Researcher: What is the target?

Modeller: It is an antibiotic biosynthesis monooxygenase from Alphaproteobacteria, possibly just one domain of it. The site spans helices, strands and loops, and the binder is a nanobody of 119 residues. Every structure and binding outcome here comes from computation, and none from measurement.

Researcher: Here are the sequences, numbered sequentially along each chain rather than by an antibody scheme.

Target: MYIAMNRFKVIKGMEAEFEEVWRNRPRNLHEMEGYVSFNLLKGATAEDHTLYSSHTVWQTQENFVAWTKSQQFRDSHKGAGDRKPMFLGHPNFEGFESVEGVG

Starting nanobody: QVQLVESGGGLVQAGGTLKLSCAASGSDSLIIVMAWYRQAPGKQRELVASIYLGYDIYYADSVKGRFTISKDNAENTLYLRMNSLKPEDTAVYYCKASVLQGNLLKDYWGQGTQVTVSS

Folding the sequences together gives this model.
């Protein structure tokens, strides 16, 4: 399996607004080959941010890459341009392949 | 292998406009980030603007409201439109791409294009 995470440093005080954007966001992931699951994860709160991550599970890395090049991906990211920034910098990508025989 | 070719630099008067292009070629790999950096004489290379996974845009404070980054997915080309140019914007502008090739995350740089803004 392949796990793709986008990590967001959400500005303190904007957590509820950030989560609401994700609740209202259309997601067509179920249409994609190899899709397994999606969750938005809330992490620890630091001095200037609260850590969040999108957490998407795929059968293979190739399934993830195909999704990033798809119309479904573009549609889910429409309107990202002119909103007030809710997080510091840009998201950070982390990709993980499951280790055979561990887990 | 990814190759990055910048173009569009030149000499322009203060208040003018330039559009930089960076054509990416050479691989079916996933581009995680594309960005413009610049380096003025005697200074460290600094991030100007970036696009993360084709949608999340960042600008340095010094260029907000004046510069616009964009990407043409069909041509796989990154652009930087620079309006209201100042002498302080004089630098070599570099294109950078962070690319995922299998399990390898690798950075590629272009050769740079000179931008000179005269007063």
């Amino acid at each position: 399996m392949y796990i793709a995470m986008n990590r967001f440093k959400v500005i303190k005080g904007m957590e509820a607004e950030f989560e609401e954007v994700w609740r209202n966001r259309p997601r067509n992931l179920h249409e994609m080959e190899g899709y397994v699951s999606f969750n938005l994860l809330k992490g620890a709160t630091a001095e200037d941010h609260t850590l969040y991550s999108s957490h998407t599970v795929w059968q293979t890395q190739e399934n993830f890459v195909a999704w990033t090049k798809s119309q479904q991906f573009r549609d889910s990211h429409k309107g990202a341009g002119d909103r007030k920034p809710m997080f510091l910098g840009h998201p950070n990508f982390e990709g993980f392949e499951s280790v055979e025989g561990v887990g | 292998q990814v190759q990055l070719v910048e173009s569009g630099g030149g000499l322009v008067q203060a208040g003018g406009t330039l559009k930089l292009s960076c054509a990416a070629s050479g691989s079916d790999s996933l581009i995680i980030v594309m960005a413009w950096y610049r380096q003025a004489p005697g200074k460290q290379r600094e991030l100007v603007a970036s696009i993360y996974l084709g949608y999340d845009i960042y600008y340095a404070d010094s260029v907000k409201g004046r510069f616009t980054i964009s990407k043409d997915n069909a041509e796989n080309t990154l652009y930087l439109r620079m309006n209201s140019l100042k002498p302080e914007d004089t630098a070599v502008y570099y294109c950078k791409a962070s690319v995922l090739q299998g399990n390898l995350l690798k950075d590629y740089w272009g050769q740079g294009t000179q931008v000179t803004v005269s007063s």

Each design is made from the best so far, the incumbent, and compared with it. What happens with proline in place of the binder's Leu30, in CDR1?

Modeller: Leu30 rests against the target's helical Phe64, Val65 and Thr68. Predicted affinity decreases, and the binder cannot be placed reliably. Proline has less reach and restricts the backbone, so it probably fits this largely nonpolar patch poorly.

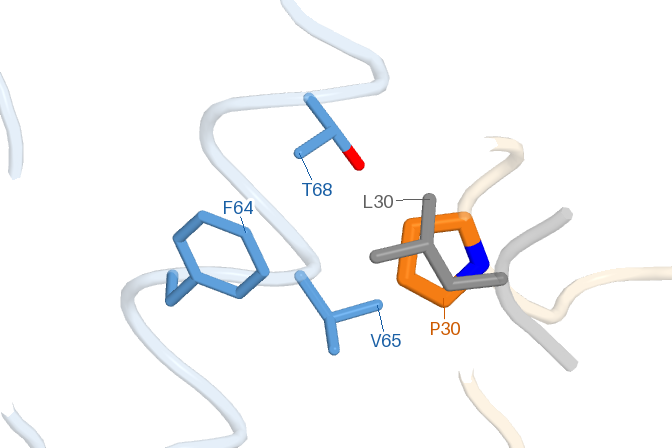
Proline in place of Leu30 near Phe64, Val65 and Thr68, with the old side chain gray, the new one orange and target residues blue. In every panel, a dashed line is a polar contact in that particular model; the text counts only contacts that most of the models share.

Researcher: How about methionine in place of Leu53, phenylalanine in place of Tyr55 and leucine in place of Gly102?

Modeller: In CDR2, Leu53 grazes the target's Asn6 and Phe73, and Tyr55 lies against Phe73 and His77. In CDR3, Gly102 makes a backbone hydrogen bond to the target's Gln61. The set is predicted to be neutral, so the incumbent stays. Met53 meets Thr68 and Phe73, Phe55 meets His77 and Ala80, and the binder's Asn103 gains a hydrogen bond to Glu97. Leu102 only brushes Gln61, so gains and losses may cancel.

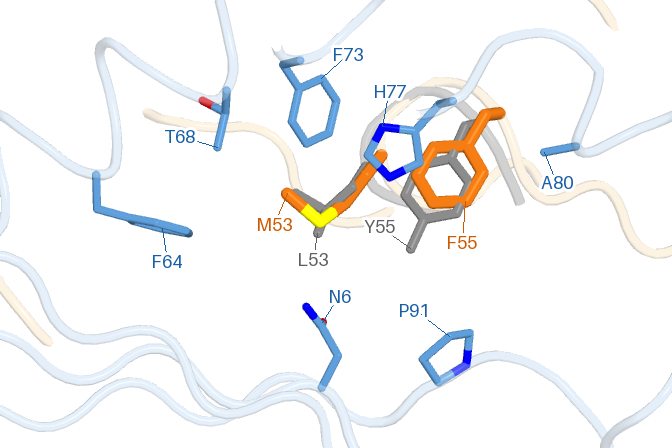
Phenylalanine in place of Tyr55 and methionine in place of Leu53, near the target's Thr68, Phe73, His77 and Ala80.

Researcher: And phenylalanine in place of Asp28, arginine in place of Leu53 and asparagine in place of Tyr55?

Modeller: Asp28, in CDR1, has a backbone hydrogen bond to the target's Lys69, while Leu53 and Tyr55 both border its Phe73. This design ranks lower, with no dependable binding geometry. Polar side chains may suit the surroundings of Phe73 poorly, but no single swap can be blamed.

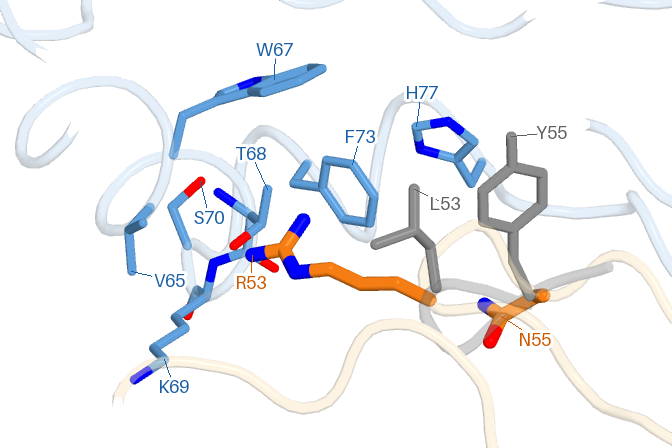
Asparagine in place of Tyr55 and arginine in place of Leu53, laid onto the incumbent's pose near the target's Thr68, Phe73 and His77.

Researcher: What about valine in place of Ile32, proline in place of Tyr52, asparagine in place of Asp56 and asparagine in place of Leu100?

Modeller: Ile32 in CDR1 and Leu100 in CDR3 both press on the target's Phe93. In CDR2, Tyr52 covers the target's Asn6, Pro91, Asn92 and Phe93, hydrogen bonding to Asn6 and the Phe93 backbone, and Asp56 lies against Phe87 and Pro91. The variant is expected to be a weaker binder, and its placement is uncertain. Together the swaps plausibly strip nonpolar cover from Phe93.

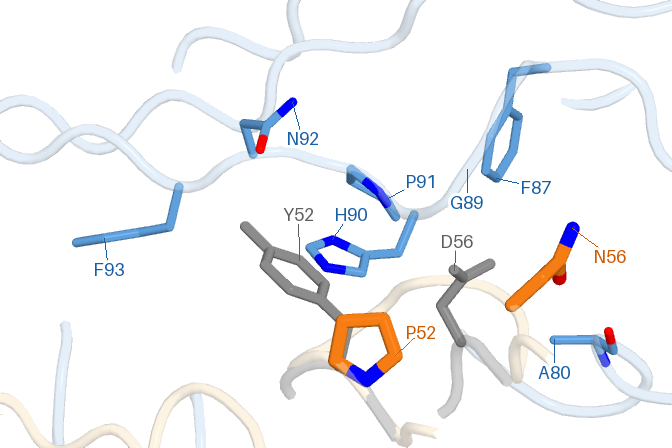
Proline in place of Tyr52 and asparagine in place of Asp56, overlaid on the incumbent's pose near the target's Phe87, Pro91 and Phe93.

Researcher: Suppose we take glutamine in place of Leu30, tryptophan in place of Tyr52 and valine in place of Asp56.

Modeller: Those positions touch the target's Phe64 patch, its Asn6 and Phe93, and its Phe87 loop, respectively. The design is predicted to bind worse, and no trustworthy pose emerges. Glutamine is more polar than leucine, and tryptophan is bulkier than tyrosine and lacks its hydroxyl; either could matter.

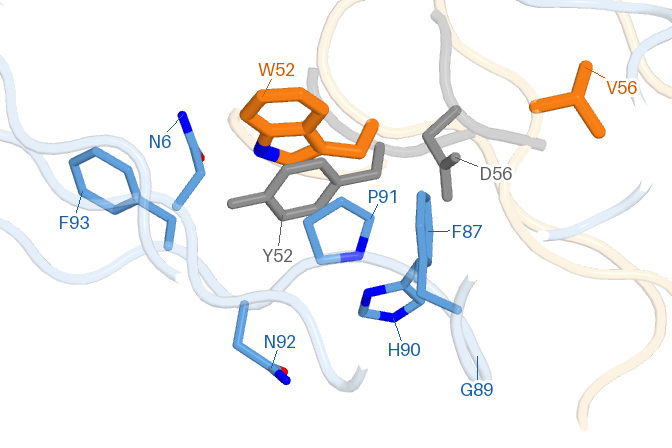
Tryptophan in place of Tyr52 and valine in place of Asp56, overlaid on the incumbent's pose near the target's Asn6, Phe87 and Phe93.

Researcher: What does glutamine in place of Asn103 do?

Modeller: This CDR3 asparagine has only glancing contact with the target's Gln61 and Glu97. Predicted affinity increases, and this becomes the incumbent. Gln103 is still peripheral, now also brushing Tyr2. Elsewhere, the binder's Ser50 and Asp56 gain hydrogen bonds to the target's His90, while Asp28 loses its bond to Lys69. The benefit may come from a small shift of the whole binder, since the local contacts hardly explain it.

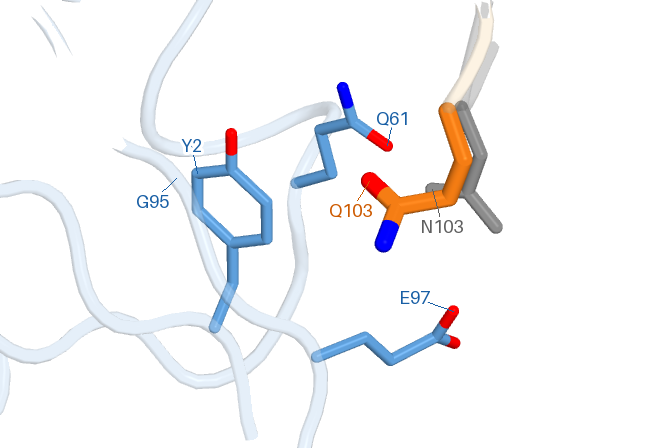
Glutamine in place of Asn103, beside the target's Tyr2, Gln61 and Glu97.

Researcher: And leucine in place of Asp56?

Modeller: Asp56 now touches the target's Phe87, His90 and Pro91, hydrogen bonding to His90 through side chain and backbone. The design ranks about level, so the incumbent stands. Leu56 keeps Phe87 and Pro91, but the His90 bonds go, including that from Ser50. The binder's Val33, Tyr55 and Tyr58 pick up the target's His90, Ala80 and Gly89, respectively. Nonpolar contact seems to compensate for the lost bonds.

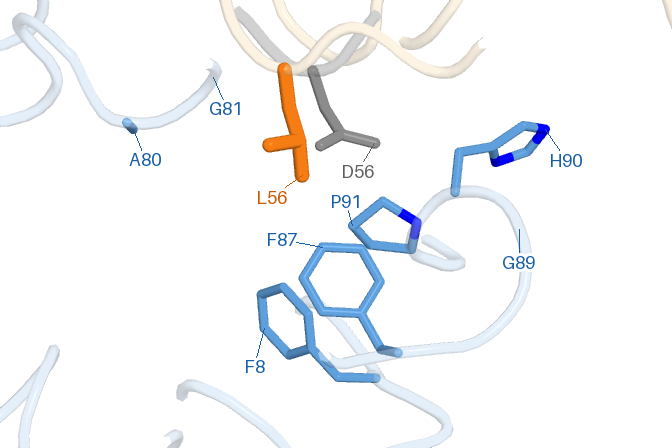
Leucine in place of Asp56, near the target's Phe87, His90 and Pro91.

Researcher: How about phenylalanine in place of each of Tyr52, Tyr55 and Asp56, with methionine in place of Ile57?

Modeller: Tyr52 bonds to the target's Asn6 and Phe93 backbone, Tyr55 leans on Phe73 and His77, Asp56 bonds to His90, and Ile57 skims His90. The combination is predicted to be deleterious. Phe52 and Phe55 keep much of the packing, Phe56 adds the target's Phe8, Met57 reaches Gly81, and the Asp28 bond to Lys69 returns. However, positions 52 and 56 lose their hydrogen bonds. Since leucine is tolerated at 56, the missing Tyr52 hydroxyl is a reasonable suspect, though it is not isolated.

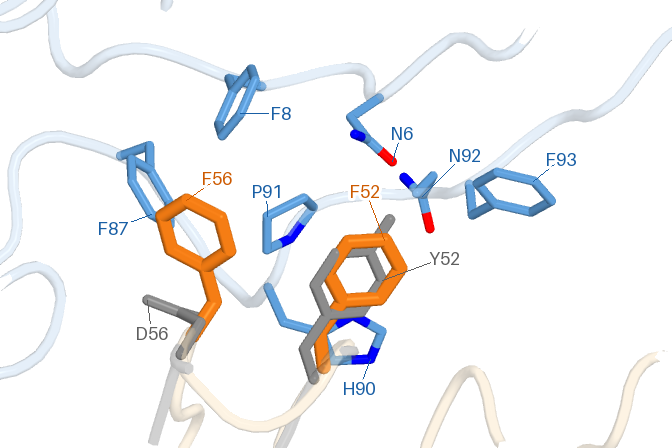
Phenylalanine in place of both Tyr52 and Asp56, near the target's Asn6, Phe8, Phe87 and Phe93.

Researcher: What about isoleucine in place of Leu30, tryptophan in place of Ile32 and leucine in place of Asp56?

Modeller: Leu30 sits on the target's Phe64 patch, Ile32 on Phe93, and Asp56 on the loop around His90. Predicted affinity decreases sharply, and the binder finds no convincing placement. Leu56 alone is neutral, which points to CDR1, where tryptophan may crowd Phe93 or isoleucine may branch in the wrong place.

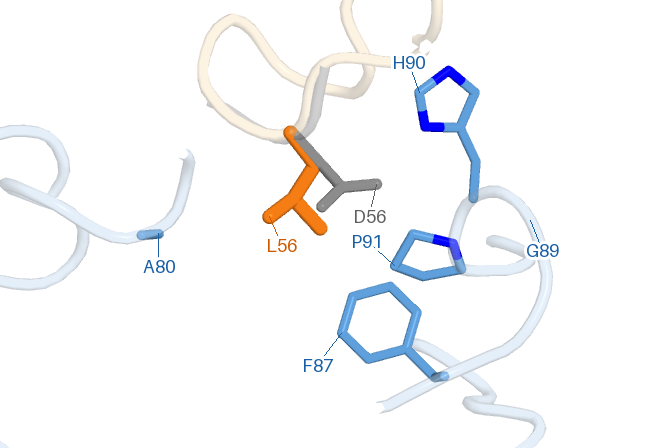
Leucine in place of Asp56, laid onto the incumbent's pose near the target's Phe87, His90 and Pro91.

Researcher: And methionine in place of Leu53 by itself?

Modeller: Leu53 makes only faint contact with the target's Asn6 and Phe73. The design is predicted to bind better and takes over as incumbent. Met53 settles against the target's Thr68, probably because its longer, flexible chain reaches the helix more easily. The accompanying swaps may have masked this in the earlier combination.

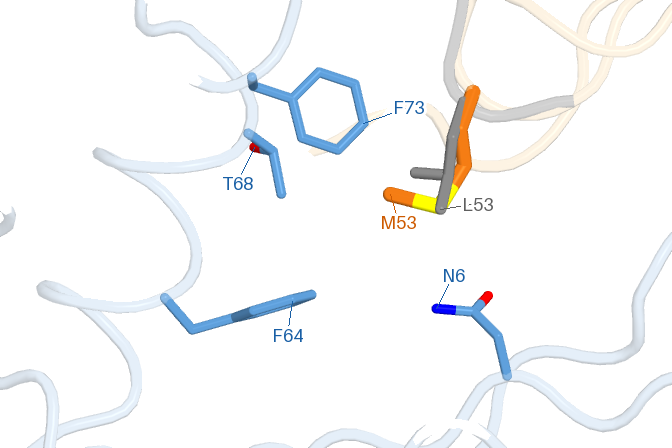
Methionine in place of Leu53, near the target's Phe64, Thr68 and Phe73.

Researcher: What happens with histidine in place of each of Leu30, Tyr55 and Gly102, plus glutamate in place of Ser50?

Modeller: Leu30 and Tyr55 cover the target's Phe64 and Phe73 patches, while Gly102 and Ser50 hydrogen bond to its Gln61 and His90. This design ranks far lower and has no reliable pose. Making both packing residues more polar while enlarging both small ones probably disturbs several parts of the interface at once.

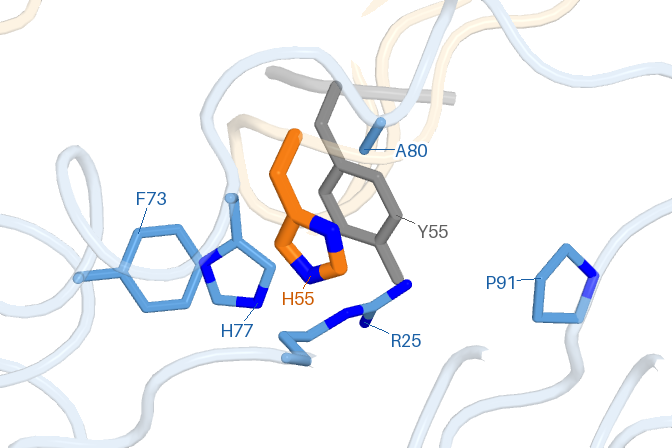
Histidine in place of Tyr55, near the target's Arg25, Phe73 and His77.

Researcher: And just arginine in place of Tyr55?

Modeller: The tyrosine lies against the target's Phe73 and His77. A much weaker binder is expected. Arg55 keeps His77 but loses Phe73, and brings its positive charge close to the target's Arg25. Contacts shift elsewhere too: Met53 gains Phe64 and a backbone bond to His77, while Ser50 and Tyr52 lose His90. Charge repulsion and the missing ring are the likely causes.

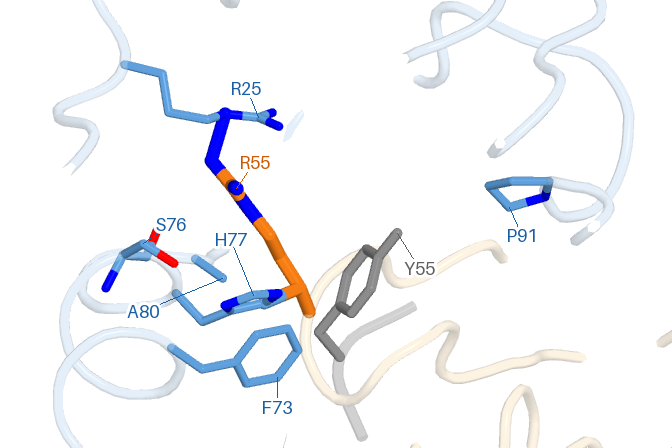
Arginine in place of Tyr55, near the target's Arg25, Phe73 and His77.

Researcher: How about leucine in place of Met34?

Modeller: This CDR1 methionine has no lasting contact with the target. The swap is predicted to be neutral and is not kept. Leucine makes no steady contact either, and presumably fills a similar space within the nanobody.

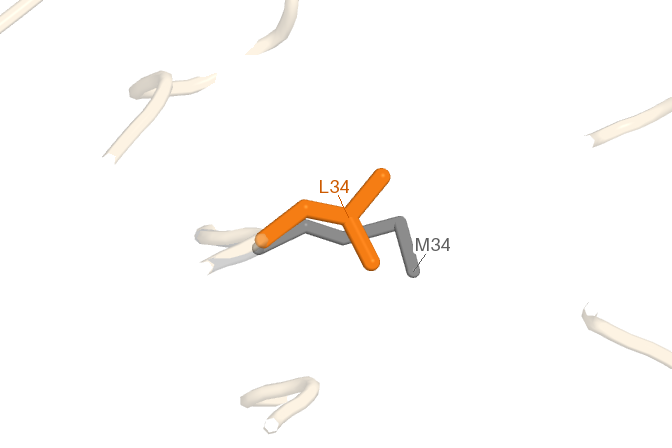
Leucine in place of Met34, with no target residue close enough to draw.

Researcher: What if we combine alanine in place of Ser29, leucine in place of Met34, leucine in place of Asp56 and glutamine in place of Ser98?

Modeller: Ser29 grazes the target's Lys69, Asp56 bonds to its His90, and Met34 and Ser98 make no steady contact. The design ranks higher, and all four swaps pass into the new incumbent. Only Leu56 touches the target steadily, at Phe87 and Pro91. The binder's Val33 and Tyr58 gain His90 and Gly89, and Gln103 bonds to Glu97. Meanwhile Ser50 loses its His90 bond, Leu30 loses Val65, and Tyr52 loses its packing with Phe93. Both leucines are neutral singly, so the gain may involve Ala29, Gln98 or the combination shaping the loops; the contacts do not settle it.

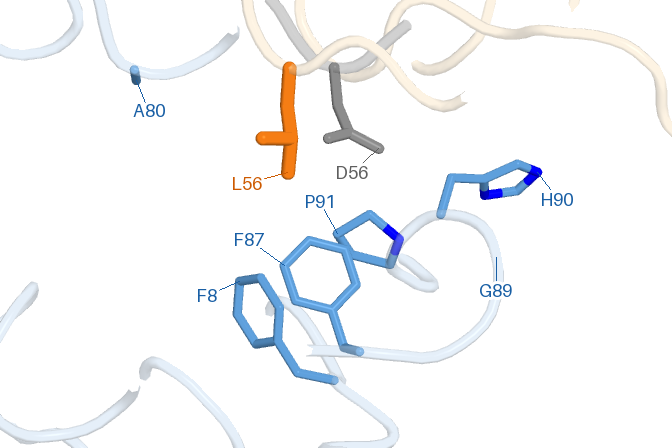
Leucine in place of Asp56, near the target's Phe8, Phe87, His90 and Pro91.

Researcher: And leucine in place of Ile57?

Modeller: Ile57 now just brushes the target's Gly81. Predicted affinity is essentially unchanged, and the incumbent remains. Leu57 has no steady contact, so this edge position seems to contribute little.

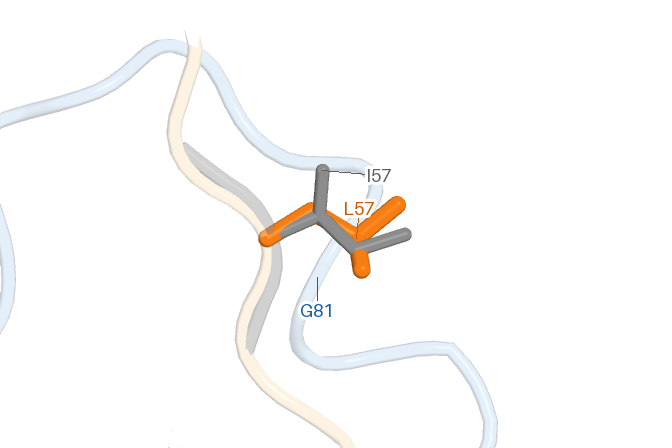
Leucine in place of Ile57, near the target's Gly81.

Researcher: What about aspartate in place of Tyr52?

Modeller: Tyr52 rests on the target's Asn6, His90 and Pro91, with hydrogen bonds to Asn6 and the Phe93 backbone. The design is predicted to bind far worse. Asp52 retains only the Asn6 bond. The binder's Tyr55 loses Phe73 and Ala80, and Leu56 trades Phe87 for Phe8, while framework Leu47 meets the target's Gly89 and His90. The ring apparently helps seat CDR2, which a short, charged side chain cannot do.

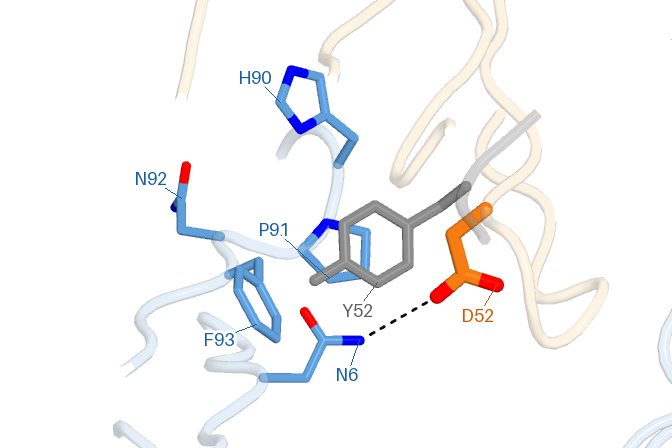
Aspartate in place of Tyr52, near the target's Asn6, His90, Pro91 and Phe93.

Researcher: And leucine in place of each of Ile57, Val99 and Gln103?

Modeller: Ile57 skims the target's Gly81, Val99 in CDR3 has no steady contact, and Gln103 hydrogen bonds to the target's Glu97. The set is predicted to be beneficial and becomes the incumbent. Leu103 lies against Glu97, perhaps along the nonpolar part of its side chain, while Leu57 and Leu99 make no steady contact. As Leu57 alone is neutral, the CDR3 swaps are the likelier source, though their effects cannot be separated.

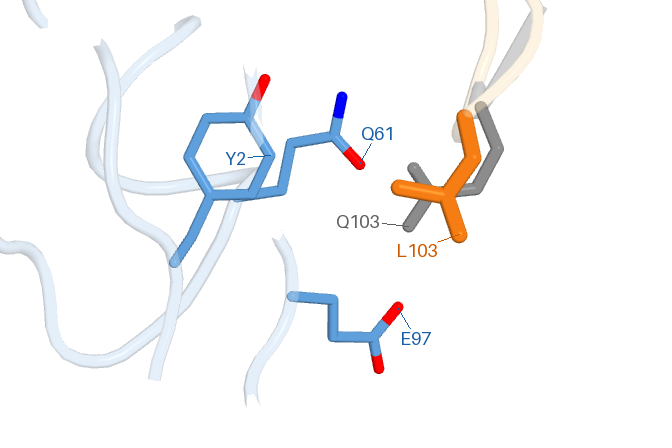
Leucine in place of Gln103, near the target's Tyr2, Gln61 and Glu97.

Researcher: Which design is best overall?

Modeller: That last one. It is predicted to bind far better than the starting nanobody, with a confidently modelled interface. Its changes are Ala29, Leu34, Met53, Leu56, Leu57, Gln98, Leu99 and Leu103.

Final nanobody: QVQLVESGGGLVQAGGTLKLSCAASGSDALIIVLAWYRQAPGKQRELVASIYMGYLLYYADSVKGRFTISKDNAENTLYLRMNSLKPEDTAVYYCKAQLLQGLLLKDYWGQGTQVTVSS

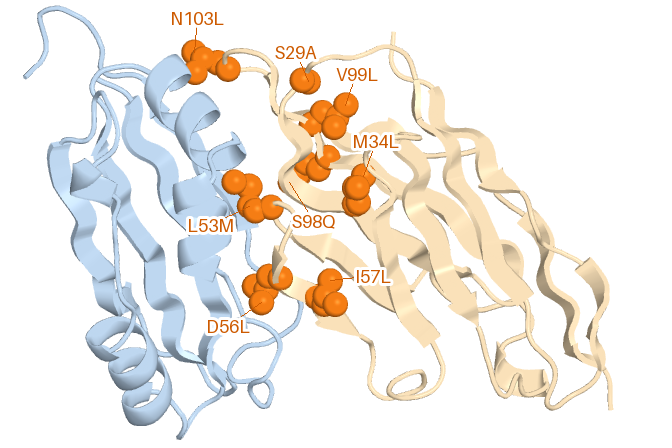
The final complex, with the target pale blue, the binder pale orange and side chains that differ from the start as orange spheres.

Researcher: So what does this target want from a binder?

Modeller: The predictions favor a largely nonpolar face anchored by tyrosines. At binder position 52, tyrosine supplies a ring against the target's His90 and Pro91 and a hydroxyl suited to bonding with Asn6 and the Phe93 backbone. At 55, an uncharged aromatic ring suits the target's Phe73, His77 and Ala80. Leu30 and the flexible Met53 cover the helix around the target's Phe64 and Thr68, while the binder's Ile32, Leu100 and Leu105 surround Phe93.

Binder position 56 accepts either aspartate bonding to the target's His90 or leucine against Phe87 and Pro91, with Val33 and Tyr58 adding contact along that loop. The binder's Gly102 keeps its backbone bond to Gln61, and glutamine or leucine at 103 suits the edge by Glu97.

The predictions argue against proline at binder position 30, a short acidic residue at 52, and a positive charge at 55 near the target's Arg25. More tentatively, because the evidence comes from combined swaps, they also disfavor polar residues at 30, great bulk at 32 and losing the hydroxyl at 52.